Engineer: The target is a Pirin N-terminal domain-containing protein from Bacteroidota.

Target sequence: MEIISILLEDDLLHIDDMGNSTVIKAGDIQVMSAGTGVSHSEFNKNQDKDVKFLQIWIIPNKKNVAPRYDQVSIKDLETTNSLTQILSPNKNEKRVRIHQIAWFHLGNYEVIKQIFTH

Starting minibinder: QRSFRIAFRFDDDDNRIRAYYPDDPPDRNPPLLIGPLARLSPGERRELRVHAEPGRIRVEVRIDGELRRVVVFFEDPDGEFDFTV

This is the structural model for those sequences.
């Protein structure tokens, strides 16, 4: 199973049974391929702030993949009022990959509310 | 062989994240689960254990050591997965 975390607010400590111990910061995307089985913990070490993140679980397109971990900053990829690709099936200089034929896109949108006058 | 694109959109007017297919929706749902916006309070620990089993994948979610959720993805006859909560 592919586990994707997109950090939205503050920092999250990731610890897993593959020997990784890393901090995932707001603006990071992290991928873990669980393979045949893995255990990991997500921990908020802040004393007074919540950590907020989005997590997606994806079934890989091949069985028995080796467990792996990858993490990149997507701050340089962020766009306003348009989509940018943040994840792809192929390893790329600035993007994480997953064991699936899938592309993830991200966009921040300014919503302009129209006011009607009578 | 299935392929898909998914987009995550943040709007500045309501502080919500939305996930959608920016192209034509796939004929069948992709083999994925998008969790709700996750939030951990100070000092909280969330643990995921993933078990690959014949014809299924089982995920256990623990908060501070206490089992809170089990999700199972079942392989269907087509070799695709679906899930239960």
């Amino acid at each position: 199973m592919e586990i994707i975390s997109i950090l939205l607010e503050d920092d999250l400590l990731h610890i897993d049974d593959m020997g990784n111990s890393t901090v995932i910061k707001a603006g990071d995307i992290q991928v873990m391929s669980a393979g045949t089985g893995v255990s990991h913990s997500e921990f908020n070490k802040n004393q007074d702030k919540d950590v907020k993140f989005l997590q997606i679980w994806i079934i890989p397109n091949k069985k028995n993949v080796a467990p792996r971990y990858d993490q990149v900053s997507i701050k340089d990829l962020e766009t306003t009022n348009s989509l940018t690709q943040i994840l792809s099936p192929n390893k790329n200089e600035k993007r994480v990959r997953i064991h699936q034929i899938a592309w993830f896109h991200l966009g921040n949108y300014e919503v302009i509310k129209q006011i009607f006058t009578h | 062989q299935r392929s898909f694109r998914i987009a995550f959109r943040f709007d500045d007017d309501d502080n919500r994240i939305r996930a959608y297919y920016p192209d034509d929706p796939p004929d069948r749902n992709p083999p994925l689960l998008i969790g709700p916006l996750a939030r951990l309070s100070p000092g909280e620990r969330r643990e995921l254990r993933v078990h690959a089993e014949p014809g299924r994948i089982r995920v256990e979610v623990r908060i501070d050591g206490e089992l809170r959720r089990v999700v199972v993805f079942f392989e269907d006859p087509d070799g695709e997965f679906d899930f239960t909560v």

Analyst: All structures and binding outcomes here are computed predictions, not measurements.

Engineer: What does L33I/S41N do to the binder?

Analyst: It ranks lower than the start. Strand residue 33 still lies against target W57, and loop residue 41 keeps its backbone hydrogen bond to target N44, so the contacts don't explain the drop.

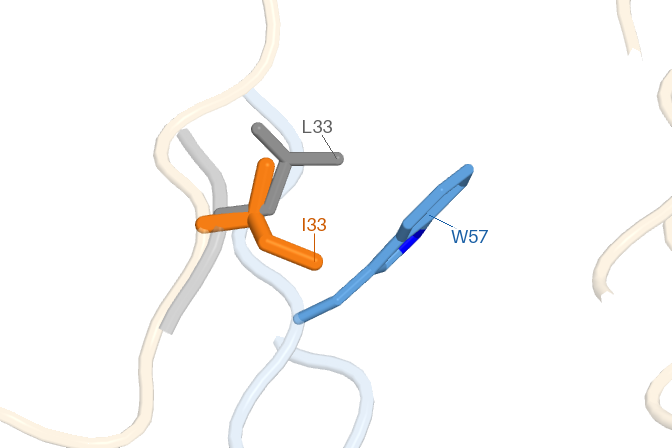
L33I beside target W57, with the old side chain gray, the new one orange and target residues blue. Only one of the repeated predictions is pictured each time, with dashes for its possible hydrogen bonds; the description keeps to bonds found in a majority of the models.

Engineer: And P31A/E44K?

Analyst: Predicted affinity falls sharply. Both positions keep their contacts, but binder R39 loses its salt bridge to target D50. A looser loop or the reversed charge could be responsible.

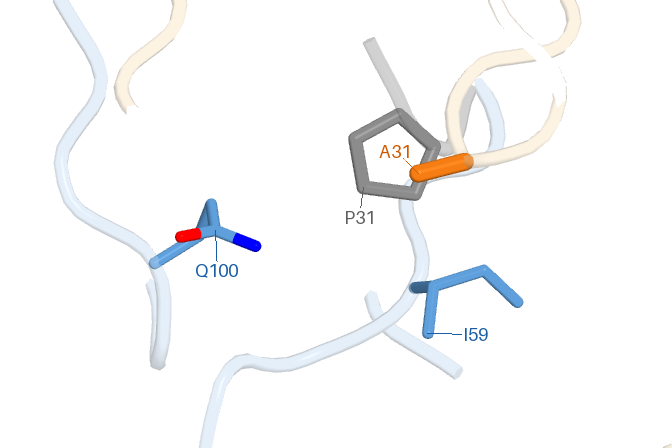
P31A with target I59 and Q100.

Engineer: How about two loop substitutions, D12V/P31S?

Analyst: That is a poorer predicted binder. Valine cannot make aspartate's hydrogen bond to the target V111 backbone, and serine lets go of target I59. Both steps replacing P31 suffer, though neither isolates it.

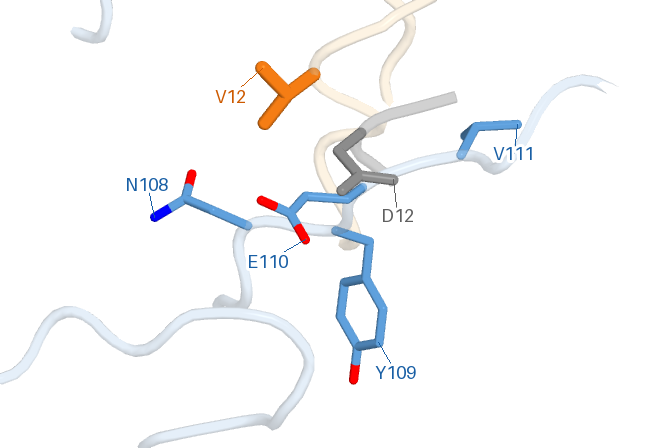
D12V with target N108, Y109, E110 and V111.

Engineer: What about F8Y/D11L in the first strand?

Analyst: It ranks far lower. Binder F8 originally sits among target L54, I56 and F104, a hydrophobic patch that may resist a hydroxyl. The variant cannot be placed reliably, however, so that is conjecture.

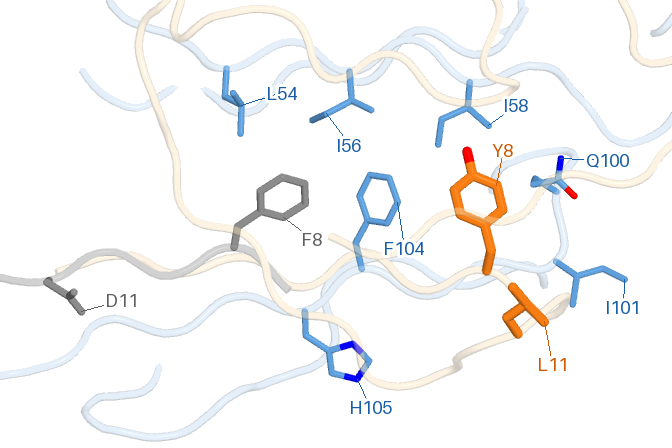
F8Y/D11L laid onto the earlier pose, with target L54, I56 and F104.

Engineer: And F8Y within R2I/F8Y/I17V/E47D?

Analyst: This comes out behind. The first strand appears to slide by two residues: binder Y8 pairs with target G107 and Y109, as binder F10 did, while I2 takes F4's former place. That fits tyrosine suiting the original patch poorly, without proving it.

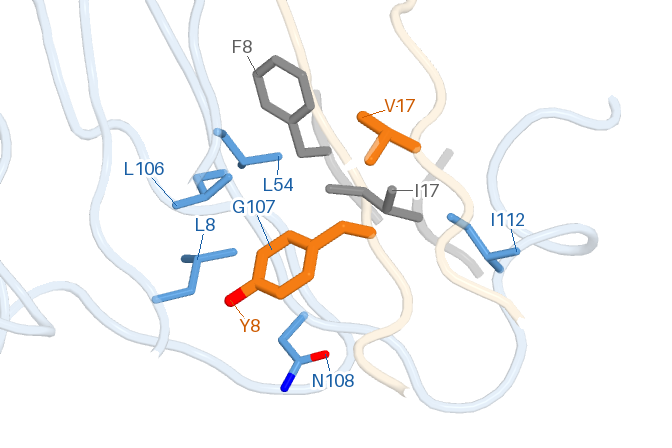
F8Y and I17V near target L8, L54 and L106, with the old binder laid onto the new pose.

Engineer: What happens with I17L/R46D?

Analyst: Predicted affinity falls steeply. Residue 17 still touches target L54, but in the fifth strand, arginine's salt bridge to target E42 and hydrogen bond to target Q55 disappear. Aspartate puts a negative charge beside that glutamate, making repulsion a likely cause.

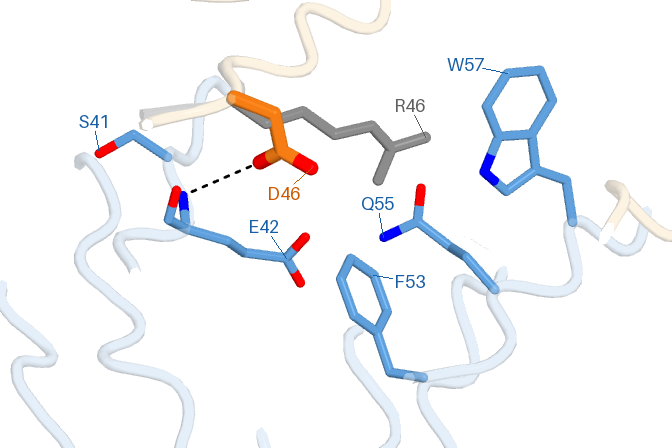
R46D with target E42, F53 and Q55.

Engineer: How does I17L/P22L/L32A/I34L fare?

Analyst: It is computed to be unfavorable. Binder strand residues 17, 32 and 34 disengage from target L54, I58 and I56, respectively, probably leaving that hydrophobic surface less well covered.

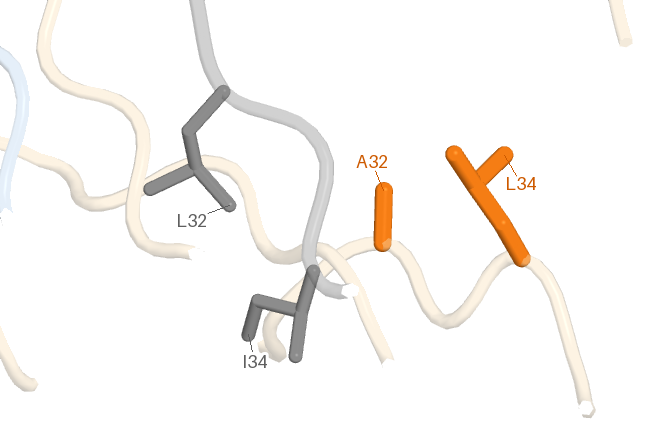
I34L and L32A, with the old binder laid onto the new pose.

Engineer: And R5Y/I6F/F10I/V59A?

Analyst: It ranks lower. Binder Y5 lacks arginine's hydrogen bond to target H105, while the smaller I10 and A59 no longer reach target N108 and M1, respectively. Binder F6 keeps isoleucine's contacts. Several small losses may add up.

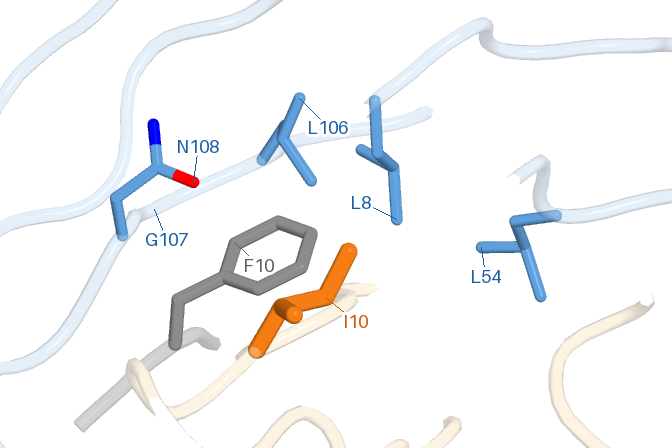
F10I with target L8, L106 and N108.

Engineer: What of L33N/L40M/L48I/F73Y?

Analyst: It comes out behind, so the start remains the running best. Binder M40 adds contacts with target L12 and F43, but polar N33 loses both packing and backbone pairing with target W57, which may outweigh that gain.

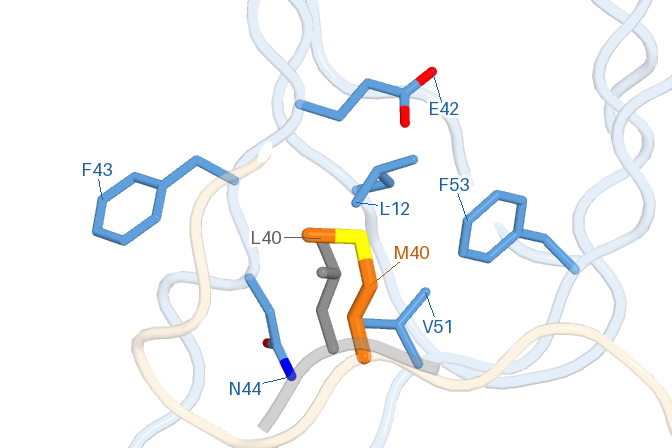
L40M with target L12, E42, F43 and F53.

Engineer: What does N15W/E44Q do?

Analyst: Predicted affinity rises, and this becomes the running best. In the second strand, binder N15 had no stable partner, whereas the large tryptophan reaches hydrophobic target L54. Binder Q44 sheds a charge and keeps its backbone pairing with target N44. The added packing is a plausible cause, but neither substitution is tested alone.

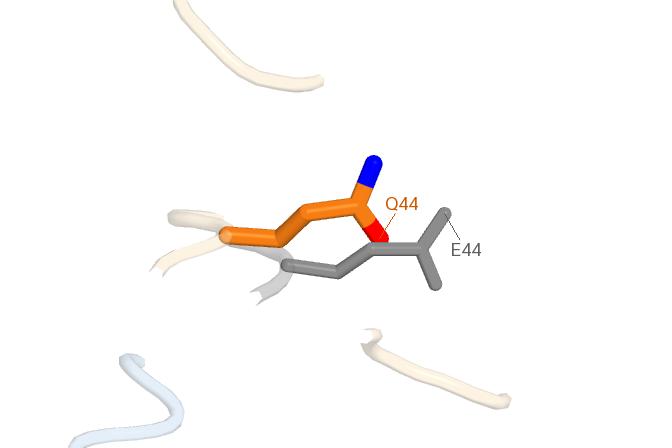
The binder's E44Q substitution in close-up.

Engineer: Building on that, what about R2L/V50H?

Analyst: It is a much poorer predicted binder. Loop residue 2 stays peripheral. In the fifth strand, histidine trades valine's contact with target M1 for I3, A34 and V38, hydrogen bonds to target H40, and shifts backbone pairing from target G37 to V38. Despite the new contacts, a bulkier polar ring may fit badly here.

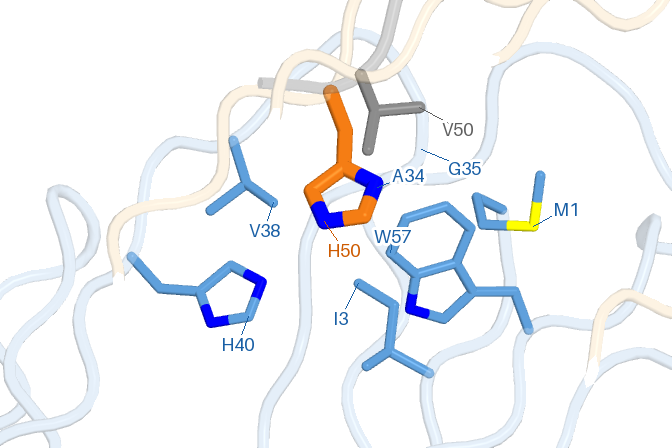
V50H with target M1, I3, A34, V38 and H40.

Engineer: And R16E/L37P/A52E/F81W?

Analyst: This comes out ahead in the prediction and is the new running best. Binder E52 stays against target T36 and adds hydrogen bonds to it and to the target M1 backbone. Binder P37 and W81 retain contact with target L54 and I59, respectively, while E16 gives up target F116. The new hydrogen bonds may help, though no substitution can take sole credit.

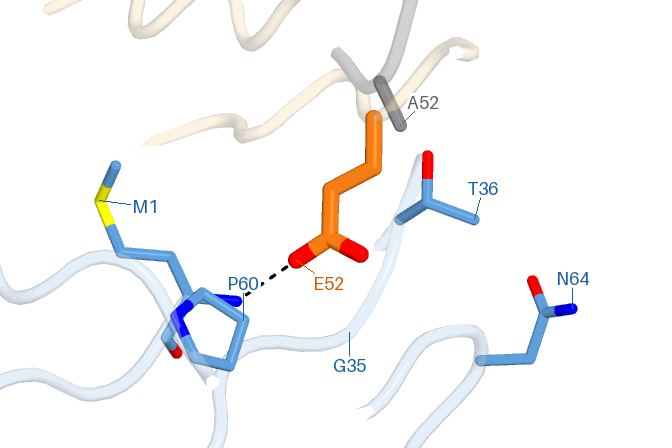
A52E with target M1, G35 and T36.

Engineer: From there, how does R9V/I34W/V50H/E52Y do?

Analyst: It ranks far lower. Binder V9 loses arginine's contacts with target N108 and Y109, although W34 still meets target I56 and Y52 still bonds to target M1. Binder H50 again moves the pairing to target V38, which adds to the suspicion against histidine there.

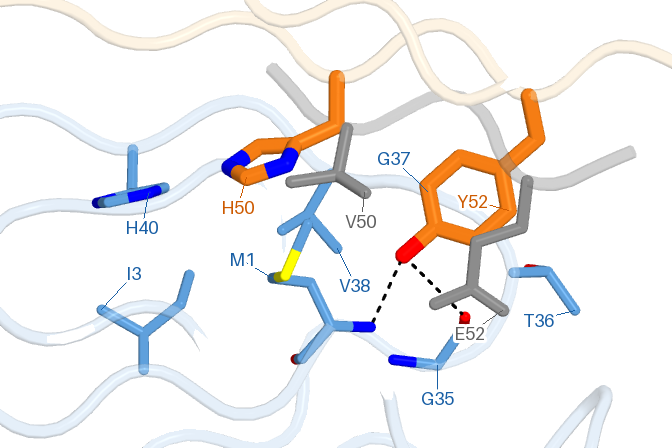
E52Y and V50H with target M1, T36, V38 and H40.

Engineer: What about R2M/R5F/I6S/Y20A?

Analyst: It is computed to be strongly unfavorable. Binder residues 5 and 6 leave the target strand spanning W103 to H105, and binder A20 pairs with target W103 instead. Small, polar serine probably cannot replace isoleucine against target F104.

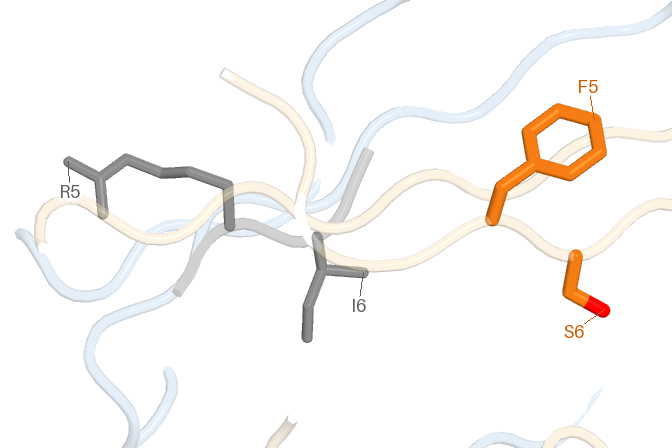
I6S and R5F, with the old binder laid onto the new pose.

Engineer: And Y20I/L32K/L33V/E47D?

Analyst: Predicted affinity falls a long way. Binder I20 stays marginal and D47 gains a hydrogen bond to target S41, but residues 32 and 33 detach from target I56, W57 and I58. Lysine's charge likely suits this nonpolar stretch poorly.

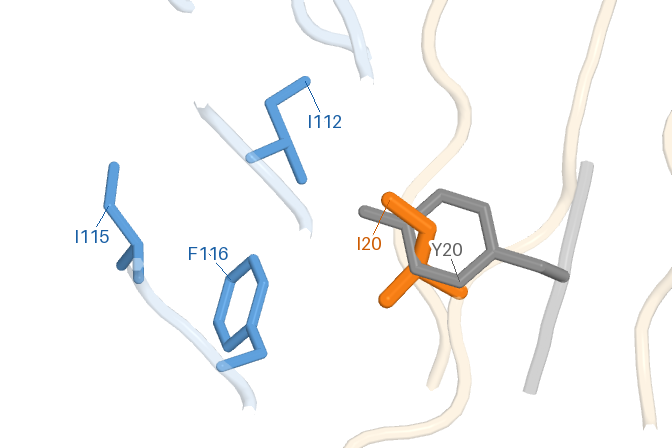
Y20I with target I112, I115 and F116.

Engineer: How does I6W/R39L/R45Y/R46Q compare?

Analyst: It comes out far behind, and the binder shifts position. Binder L39 and Q46 cannot form the salt bridges to target D50 and E42, while residue 45 moves from target S41 to F43. Binder W6 loses isoleucine's hold around target F104, perhaps through excess bulk.

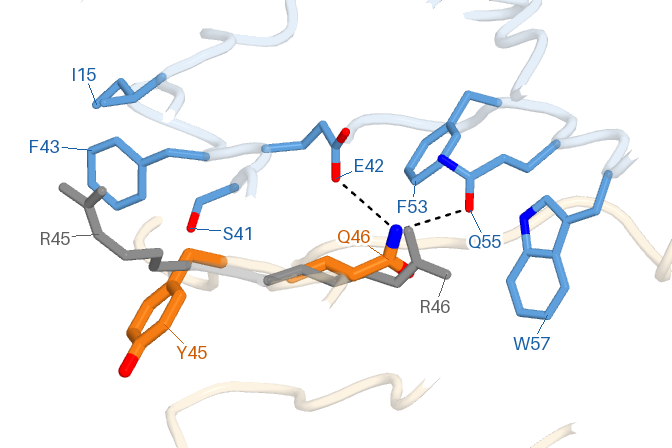
R46Q and R45Y with target S41, E42, F43 and Q55.

Engineer: Which design is best overall?

Analyst: The one carrying N15W/R16E/L37P/E44Q/A52E/F81W. It ranks higher than the start, and its interface is predicted with confidence.

Final sequence: QRSFRIAFRFDDDDWEIRAYYPDDPPDRNPPLLIGPPARLSPGQRRELRVHEEPGRIRVEVRIDGELRRVVVFFEDPDGEWDFTV

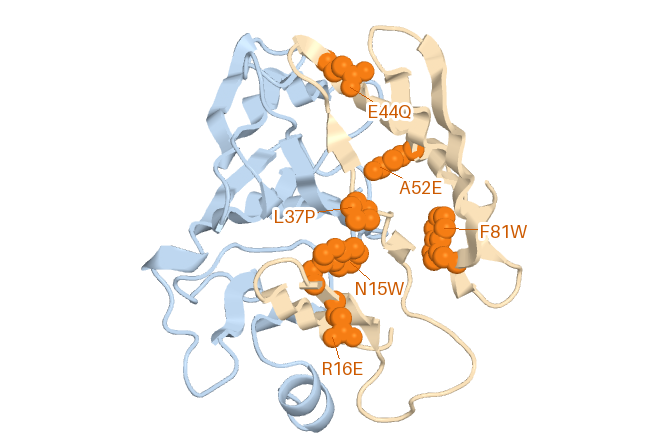
The final complex, with the target pale blue, the binder pale orange and side chains that differ from the start as orange spheres.

Engineer: So what does this target want from a binder?

Analyst: The predictions favor backbone pairing along three target stretches, each supported by matching side chains. Binder F4, I6 and F8 follow target I101 to G107 with hydrophobic groups. Binder P31, L32, L33 and I34 provide nonpolar cover for target I56 to I59. Binder residues 43 to 52 run from target N44 back to T36, with positive R46 facing target E42 and compact valine at 50. Nearby, binder R39 complements target D50.

The favored additions include tryptophan at 15 against target L54 and a hydrogen-bonding glutamate at 52. The predictions argue against losing either of those arginines, polar residues at 32 or 33, serine or tryptophan at 6, tyrosine at 8 and histidine at 50. Since every step combines substitutions, each single-position preference remains an inference.